The surface covered by the binder lay on a Campylobacterales protein of the dihydrodipicolinate reductase family, possibly a single domain of it. It comprised a largely hydrophobic patch, framed by helices and loops, and the exposed edge of a strand.

The target sequence: MKTYNVAIVGASGAVGQELIKGLEHSSFPIKKFVPLASVRSAGKKIKAFNKDHEILETTHEVFEKEEIDIAFFSAGGSVSEEFATSASKTSLVIDNTSFLGWIKSTFSRA

The starting design, an 83-residue minibinder: GKIRITVTVAVNAADDGVDVEEYIDRIAAAVGGDRITRLSDNTIEVEYPNVEDADDAFFRLVEAIAKVRKPGVVLRLQMEVED

Here is the predicted structure of the unmutated complex.
Amino acid sequence: MKTYNVAIVGASGAVGQELIKGLEHSSFPIKKFVPLASVRSAGKKIKAFNKDHEILETTHEVFEKEEIDIAFFSAGGSVSEEFATSASKTSLVIDNTSFLGWIKSTFSRA
Amino acid sequence: GKIRITVTVAVNAADDGVDVEEYIDRIAAAVGGDRITRLSDNTIEVEYPNVEDADDAFFRLVEAIAKVRKPGVVLRLQMEVED
């Protein structure tokens, strides 16, 4: 079975946290989870998949360096504009700047 | 419940080698099933009329798309959930 290295850009934000929760409760085959954020958040720890993960800084090089297969962008349009192109060279980029939980009304994940 | 996932292919200006219409057709084929609607040259909608776990359906869709990934492509996925 294929497994995937997954990055979440904006992992410390509300949308990023909802994506992490969704991944944790899904059957998605994750090999490596790489939370990414701004330099201010880099080095902090985030709990996911029952263990702590160090947040890495989002850079143009991190997607290839960390061998990312799939990168979820949830940090806003300016971050996507800056990094999505470089990330897309080596990873599947899903630009999902709005991610809401389950509610009775319709909502969008972008 | 019922969910609809809209898949939009976006290409950055630096990537002019991608045939977006062909690629969205490739995504549709990889996703499979008879509940896919072509909304435009770069967008499809996938409907799952009766799912128990919307997050799982979403990430299974992502896995199918990952198998046909092309360099230089950015996707937008939007999910609508109905009770």

All structures and changes in binding described here were predicted, and none was measured.

At the start, the binder's second helix laid Phe59, Val62 and Ala66 across a patch that included the target's Tyr4, Leu23, Phe28, Ile70 and Phe72. Its fourth strand ran alongside the target's Leu92 to Asp95. Each design made replacements in the parent, meaning the best binder so far, and was compared with it.

The first design, Asp56Trp+Phe58Tyr+Glu63Asp, ranked level with the parent. Trp56 gave up the aspartate's hydrogen bonds to the target's Ser27, while Tyr58 added one to the target's Asn96. The shorter Asp63 exchanged packing against the target's Tyr4, Phe28 and Pro29 for a hydrogen bond to Tyr4. Gains and losses may have cancelled, and the parent stayed.

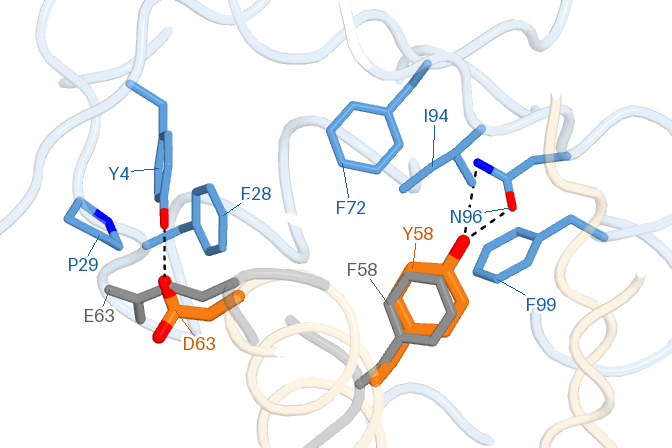
Phe58Tyr and Glu63Asp near the target's Tyr4, Phe28, Asn96 and Phe99, with old side chains gray, new ones orange and target residues blue. Dashes in these pictures mark polar contacts in a single prediction; the description keeps to bonds found in a majority of the models.

Asp56Glu+Glu63Asp+Arg69Val left predicted binding about unchanged. Glu56 preserved the hydrogen bonds to the target's Ser27, Asp63 bonded to its Tyr4, and Val69 touched its Leu92 as the arginine had. The binder shifted, gaining contact through Pro71 and losing some along the helix. None of these replacements was kept.

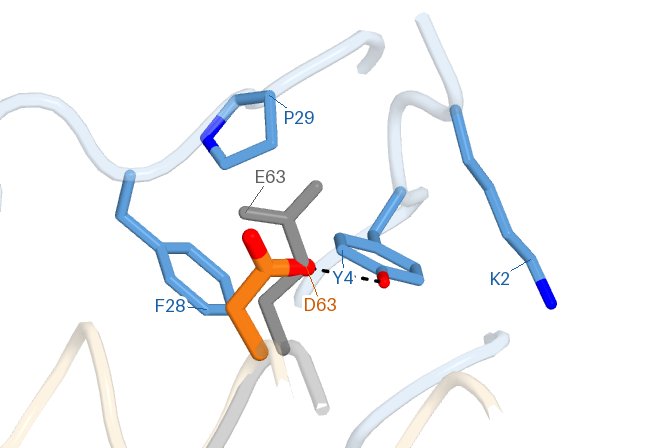
Glu63Asp beside the target's Tyr4, Phe28 and Pro29.

Asp56Leu+Phe58Tyr+Pro71Leu was predicted to strengthen binding and became the parent. Pro71 had only grazed the target, whereas Leu71 lay along the target's Lys89, Thr90 and Ser91 as the binder settled into a new position. Leu56 traded the bonds to the target's Ser27 for contact with Ser26, and Tyr58 again reached the target's Asn96. The longer hydrophobic side chain at 71 was a plausible contributor, though its share could not be separated from the others.

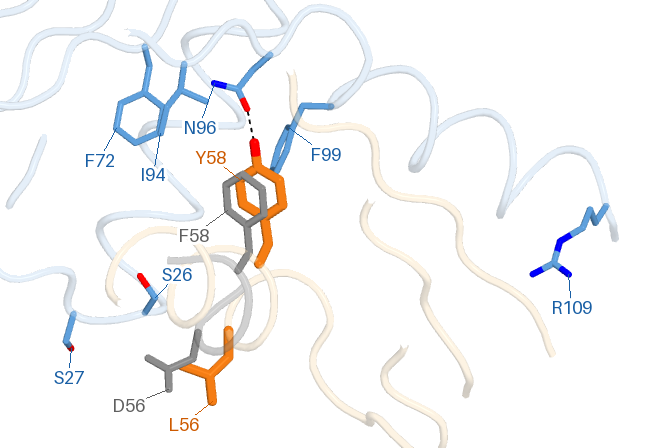
Phe58Tyr and Asp56Leu with the target's Ser26, Ser27, Asn96 and Phe99.

Next came Leu56Glu+Val73Thr+Arg76Asn, which ranked higher and was carried forward in turn. Glu56 restored hydrogen bonds to the side chain and backbone of the target's Ser27, suitable partners for a carboxylate. Asn76 bonded to the backbone of the target's Asp95, which the arginine had merely brushed, while Thr73 stayed as peripheral as the valine. The polar additions probably helped, although the binder also moved, bringing Ile65 against the target's Leu92 and Ala66 against its Ile70. Tyr58 now made little contact.

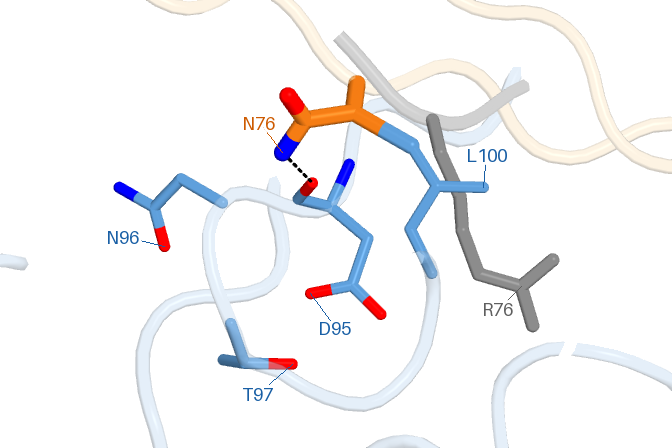
Arg76Asn beside the target's Asp95, Asn96 and Thr97.

Tyr58Phe+Ala66Arg+Leu75Gln ranked far lower than this new parent. Phe58 met the target's Phe99, and Arg66 formed a salt bridge with its Asp69. However, Leu75 had both covered the target's Leu92 and made backbone hydrogen bonds to Val93 and Asp95, and Gln75 did neither in the shifted complex. Losing that strand pairing probably outweighed the new salt bridge.

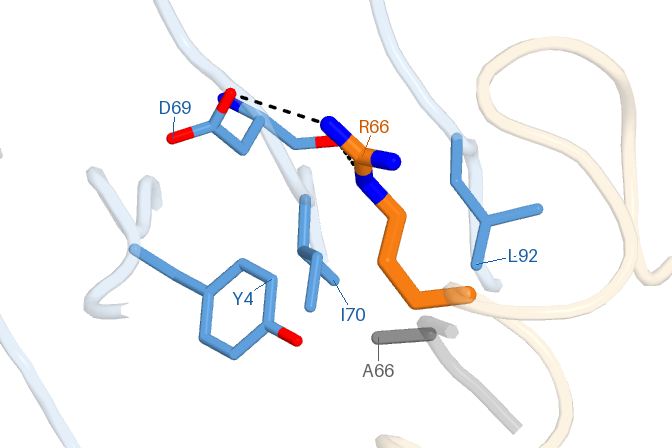
Ala66Arg among the target's Tyr4, Asp69, Ile70 and Leu92.

With Tyr23Glu+Glu63Asp+Leu77Tyr, binding was predicted to weaken greatly. Glu23 lost the tyrosine's faint contact with the target's Leu92, Asp63 bonded to its Tyr4, and Tyr77 still rested against its Ile94. The contacts did not explain so large a drop. Since Asp63 had appeared in designs that held level, suspicion fell more on the new charge in the binder's first helix or the bulkier ring at 77.

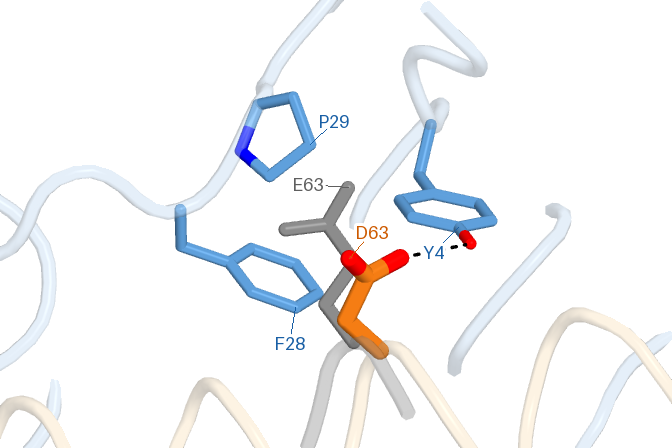
Glu63Asp with the target's Tyr4, Phe28 and Pro29.

Glu56Met+Ile65Val+Arg69Ala was predicted to impair binding. Met56 touched the target's Ser26 but could not reproduce the bonds to Ser27. The smaller Val65 scarcely reached the target's Leu92, and Ala69 lacked the arginine's hydrogen bond to the backbone of the target's Asp69. Each replacement removed an interaction, and new contacts elsewhere with the target's His25 and Phe107 apparently did not compensate.

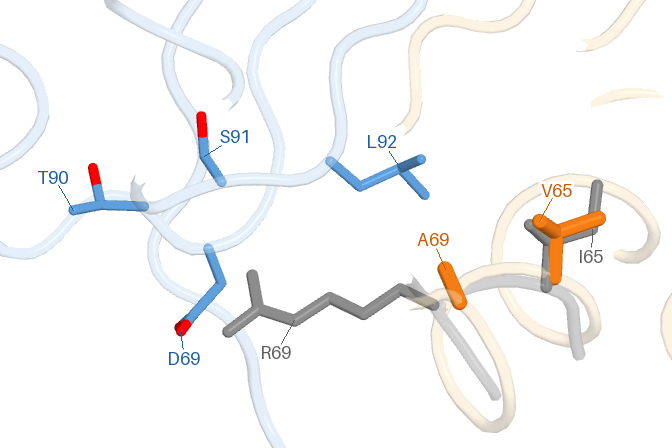
Arg69Ala and Ile65Val near the target's Asp69, Thr90, Ser91 and Leu92.

The design carrying Asn42Phe+Glu63Asp+Thr73Ile ranked worse than the parent. Phe42 reached the target's Phe107 from a loop position that had made no stable contact, and Ile73 remained marginal. Asp63 again gained a bond to the target's Tyr4 and let go of Pro29, while the binder's Arg69 lost its bond to the target backbone. No single cause stood out.

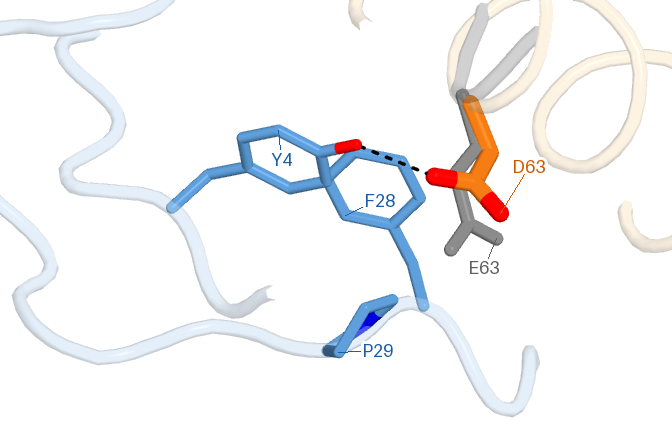
Glu63Asp facing the target's Tyr4, Phe28 and Pro29.

Val11Ala+Asn12Leu+Ala66Ile ranked about the same, so the parent was retained. Ala11 lost a faint touch on the target's Ile103, and Leu12 exchanged a hydrogen bond to the target's Thr85 for packing against Ala84. Ile66 kept the alanine's contacts with the target's Tyr4 and Ile70 and extended to Asp69 and Leu92. There seemed to be room for a larger hydrophobic residue here, although the binder shifted and its Val62 left the target's Phe72.

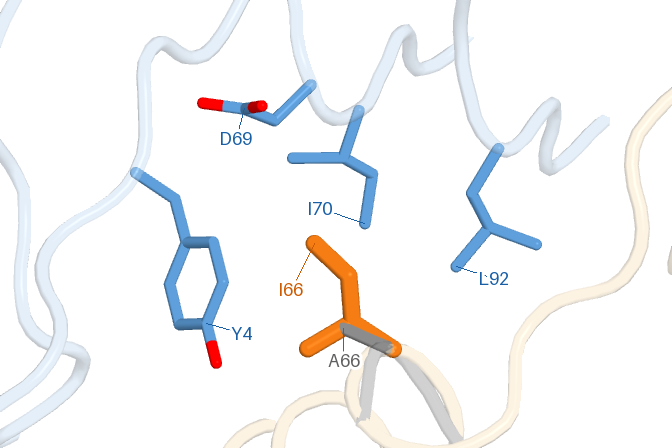
Ala66Ile with the target's Tyr4, Asp69, Ile70 and Leu92.

Predicted binding weakened with Glu56Asp+Glu63Lys+Gly72Arg. Lys63 lay against the target's Phe28 and Pro29 as the glutamate had, despite its opposite charge. Arg72 reached the target's Lys89 to Ser91 and bonded to the Thr90 backbone, but the glycine's backbone bond to Ser88 disappeared. Asp56 made no lasting contact. Aspartate had reached the target's Ser27 in the starting design, so this loss may have reflected the altered binding position as much as its shorter length.

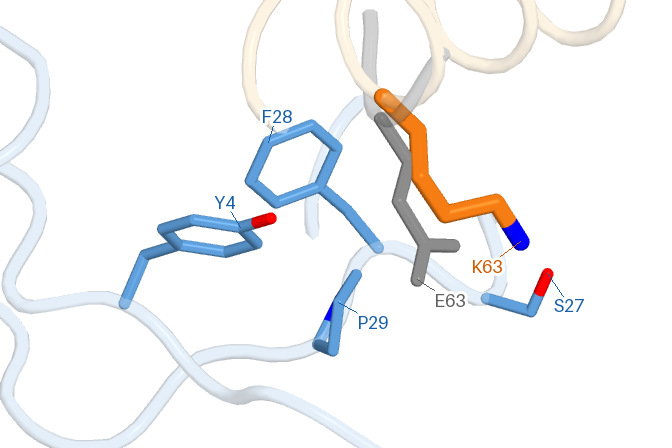
Glu63Lys beside the target's Tyr4, Ser27, Phe28 and Pro29.

Phe59Val+Gly72Phe+Thr73His ranked far worse. The binder could not be placed on the target with confidence, so the new contacts were unknown. In the parent, Phe59 had nestled among the target's Gly22, Leu23, Ser26, Phe28 and Phe72, a space that valine would be expected to fill poorly. Putting a ring in place of the flexible Gly72, just ahead of the pairing strand, may have added to the difficulty.

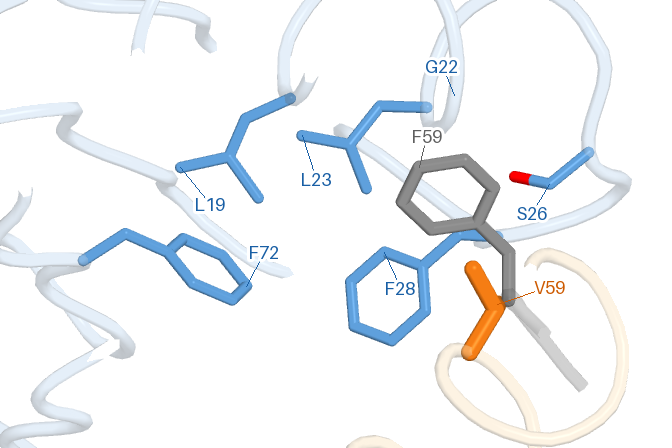
Phe59Val at the site formed by the target's Leu19, Gly22, Leu23, Ser26, Phe28 and Phe72.

Ala10Val+Asp55Tyr+Glu63Tyr ranked lower. Val10 lost the alanine's contact with the target's Ile103, and Tyr55 touched only the target's Gly22, as the aspartate had. Tyr63 added the target's Tyr4 to its neighbours, but the binder's Ala66 came away from the target's Ile70. The extra aromatic bulk seemed to buy little useful packing.

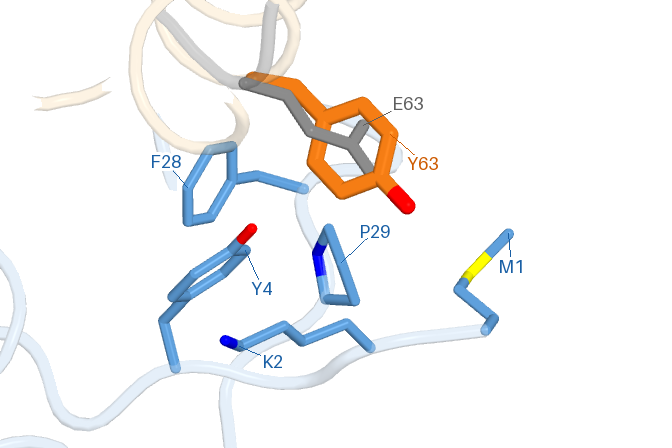
Glu63Tyr with the target's Tyr4, Phe28 and Pro29.

For Asp41Thr+Phe59Trp+Leu71Ile, the prediction was much weaker binding. Position 41 stayed clear of the target. Trp59 retained the phenylalanine's partners and also reached the target's Leu19, but a larger ring need not fit better and may have crowded the site. Ile71, which branches closer to the backbone than leucine, held on to the target's Lys89 while losing Thr90 and Ser91. Either change could have been costly.

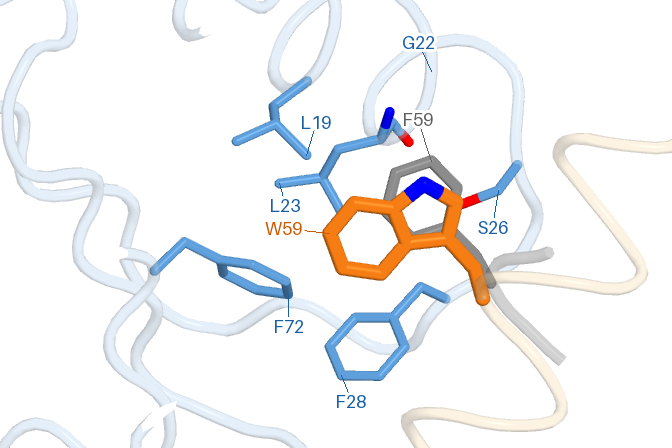
Phe59Trp among the target's Leu19, Gly22, Leu23, Ser26, Phe28 and Phe72.

Ala13Asn+Leu71Ile+Val74Ala also ranked far below the parent. Position 13 had no stable target contact before or after, and Ala74 still touched the target's Val93, though with less hydrophobic surface to offer. Ile71 again fell short of the target's Thr90 and Ser91. Seeing that loss with Phe59 intact strengthened the inference that leucine's shape mattered.

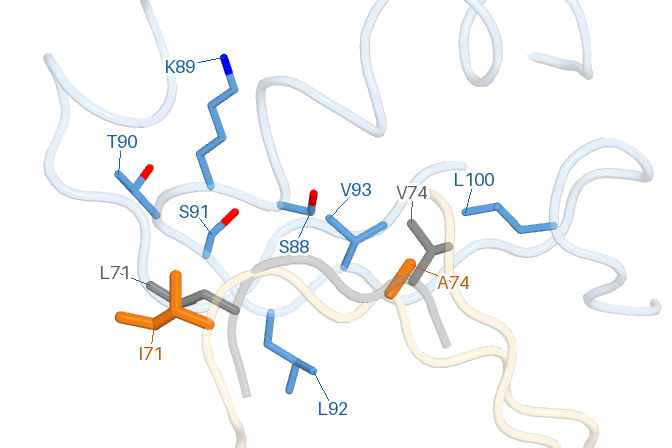
Leu71Ile and Val74Ala along the target's Ser88 to Val93.

Tyr58Pro+Arg69Lys+Leu71Glu was predicted to impair binding severely. Pro58 touched the target's Trp102, but proline lacks the backbone amide hydrogen that a helix needs and may have distorted this one. The binder shifted, and its Phe59 and Val62 lost the target's Phe72 and Phe28, respectively. Lys69 bonded to the target backbone at Thr90 instead of Asp69, while Glu71, like isoleucine, kept only the target's Lys89.

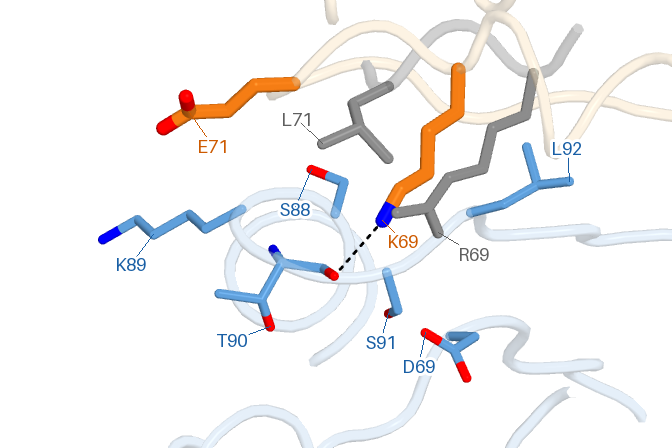
Arg69Lys and Leu71Glu near the target's Asp69, Lys89, Thr90, Ser91 and Leu92.

A lower ranking followed Tyr23Phe+Asp41Asn+Glu63Val. Neither Phe23 nor Asn41 made steady contact, and Val63 met the target's Phe28 and Pro29 just as the glutamate had. The binder's Asp55 left the target's Gly22, but the contacts offered no clear explanation. Valine's poor suitability for helices was one possibility.

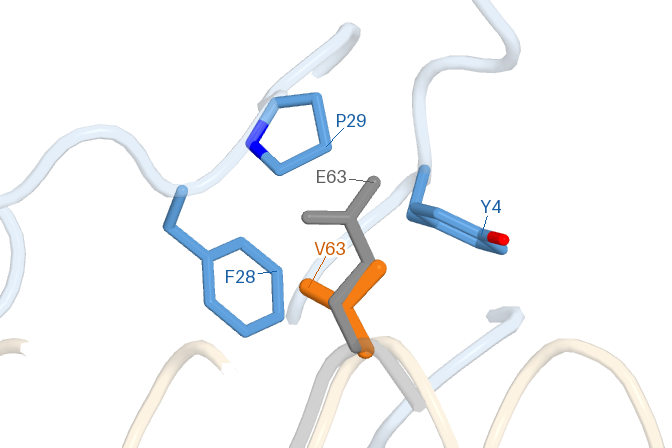
Glu63Val next to the target's Tyr4, Phe28 and Pro29.

Glu56Ser+Phe59Leu+Leu77Gln brought a large predicted weakening of binding. The short Ser56 made no bonds to the target's Ser27. Leu59 kept the target's Leu23 and Phe28 but lost Gly22, Ser26 and Phe72, and polar Gln77 only skimmed the target's Ile94, against which leucine had rested. As the binder moved, Asn76 also lost its bond to the target's Asp95. Both the helix and the strand thus appeared to have loosened.

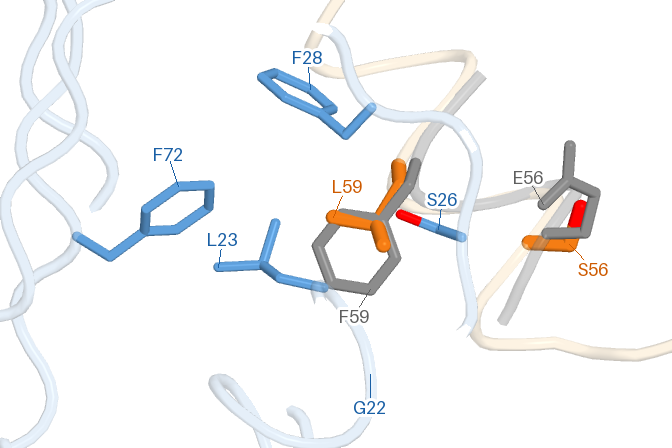
Phe59Leu and Glu56Ser, with the old binder superimposed on the new pose, near the target's Gly22, Leu23, Ser26, Phe28 and Phe72.

Ile65Leu+Val74Ala+Leu75Val ranked worse, and the binder again shifted. Val75 preserved the backbone bonds to the target's Val93 and Asp95, and Ala74 stayed against Val93. Yet Val75 no longer covered the target's Leu92, and Leu65 only brushed it. This suggested that the strand pairing needed support from hydrophobic packing around it.

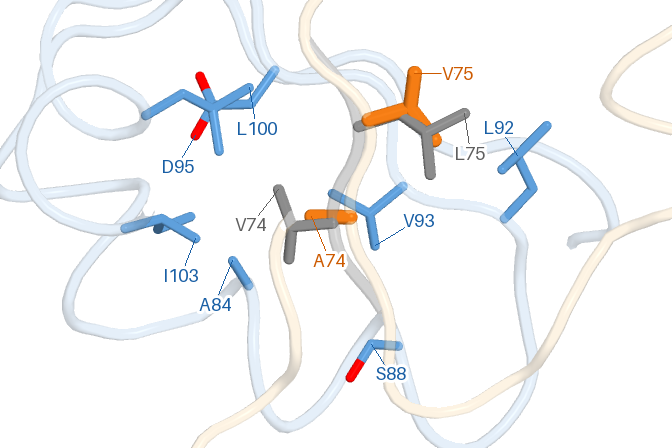
Leu75Val and Val74Ala beside the target's Leu92, Val93 and Asp95.

The best design overall was therefore the fourth, which differed from the start by Asp56Glu+Phe58Tyr+Pro71Leu+Val73Thr+Arg76Asn. It ranked far higher than the starting design, and its interface was modelled with confidence.

Its sequence: GKIRITVTVAVNAADDGVDVEEYIDRIAAAVGGDRITRLSDNTIEVEYPNVEDADEAYFRLVEAIAKVRKLGTVLNLQMEVED

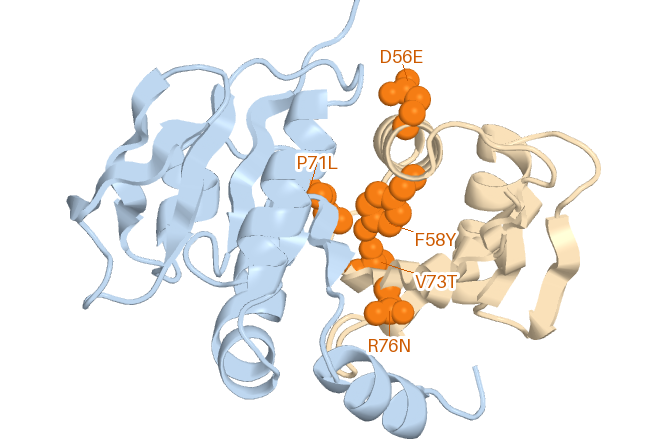
The whole final complex, with the target pale blue, the binder pale orange and the side chains that differ from the start as orange spheres.

Because replacements always came in groups, the preferences at single positions remained inferences. On the binder's helix, the predictions favored phenylalanine at 59, filling the space among the target's Gly22, Leu23, Ser26, Phe28 and Phe72, with Val62 and Ala66 covering the adjoining hydrophobic surface. At the polar rim they favored glutamate at 56, bonded to the target's Ser27. Position 63 accepted aspartate and position 66 isoleucine in designs that held level, without an evident gain.

Along the target's strand edge, the predictions favored Leu75 for its backbone pairing and, together with Ile65 and Arg69, for covering the target's Leu92. Val74 and Leu77 supplied aliphatic partners for the target's Val93 and Ile94, and Asn76 added a bond to its Asp95 backbone. In the binder's preceding loop, they favored leucine at 71 against the target's Lys89 to Ser91, and glycine at 72 bonded to its Ser88.

The predictions disfavored designs with a smaller or larger residue at 59, isoleucine or glutamate at 71, a bulky residue at 72, polar groups at 75 or 77, or proline within the helix. New salt bridges and aromatic contacts at the margins did not rescue designs that gave up the central packing or the strand pairing.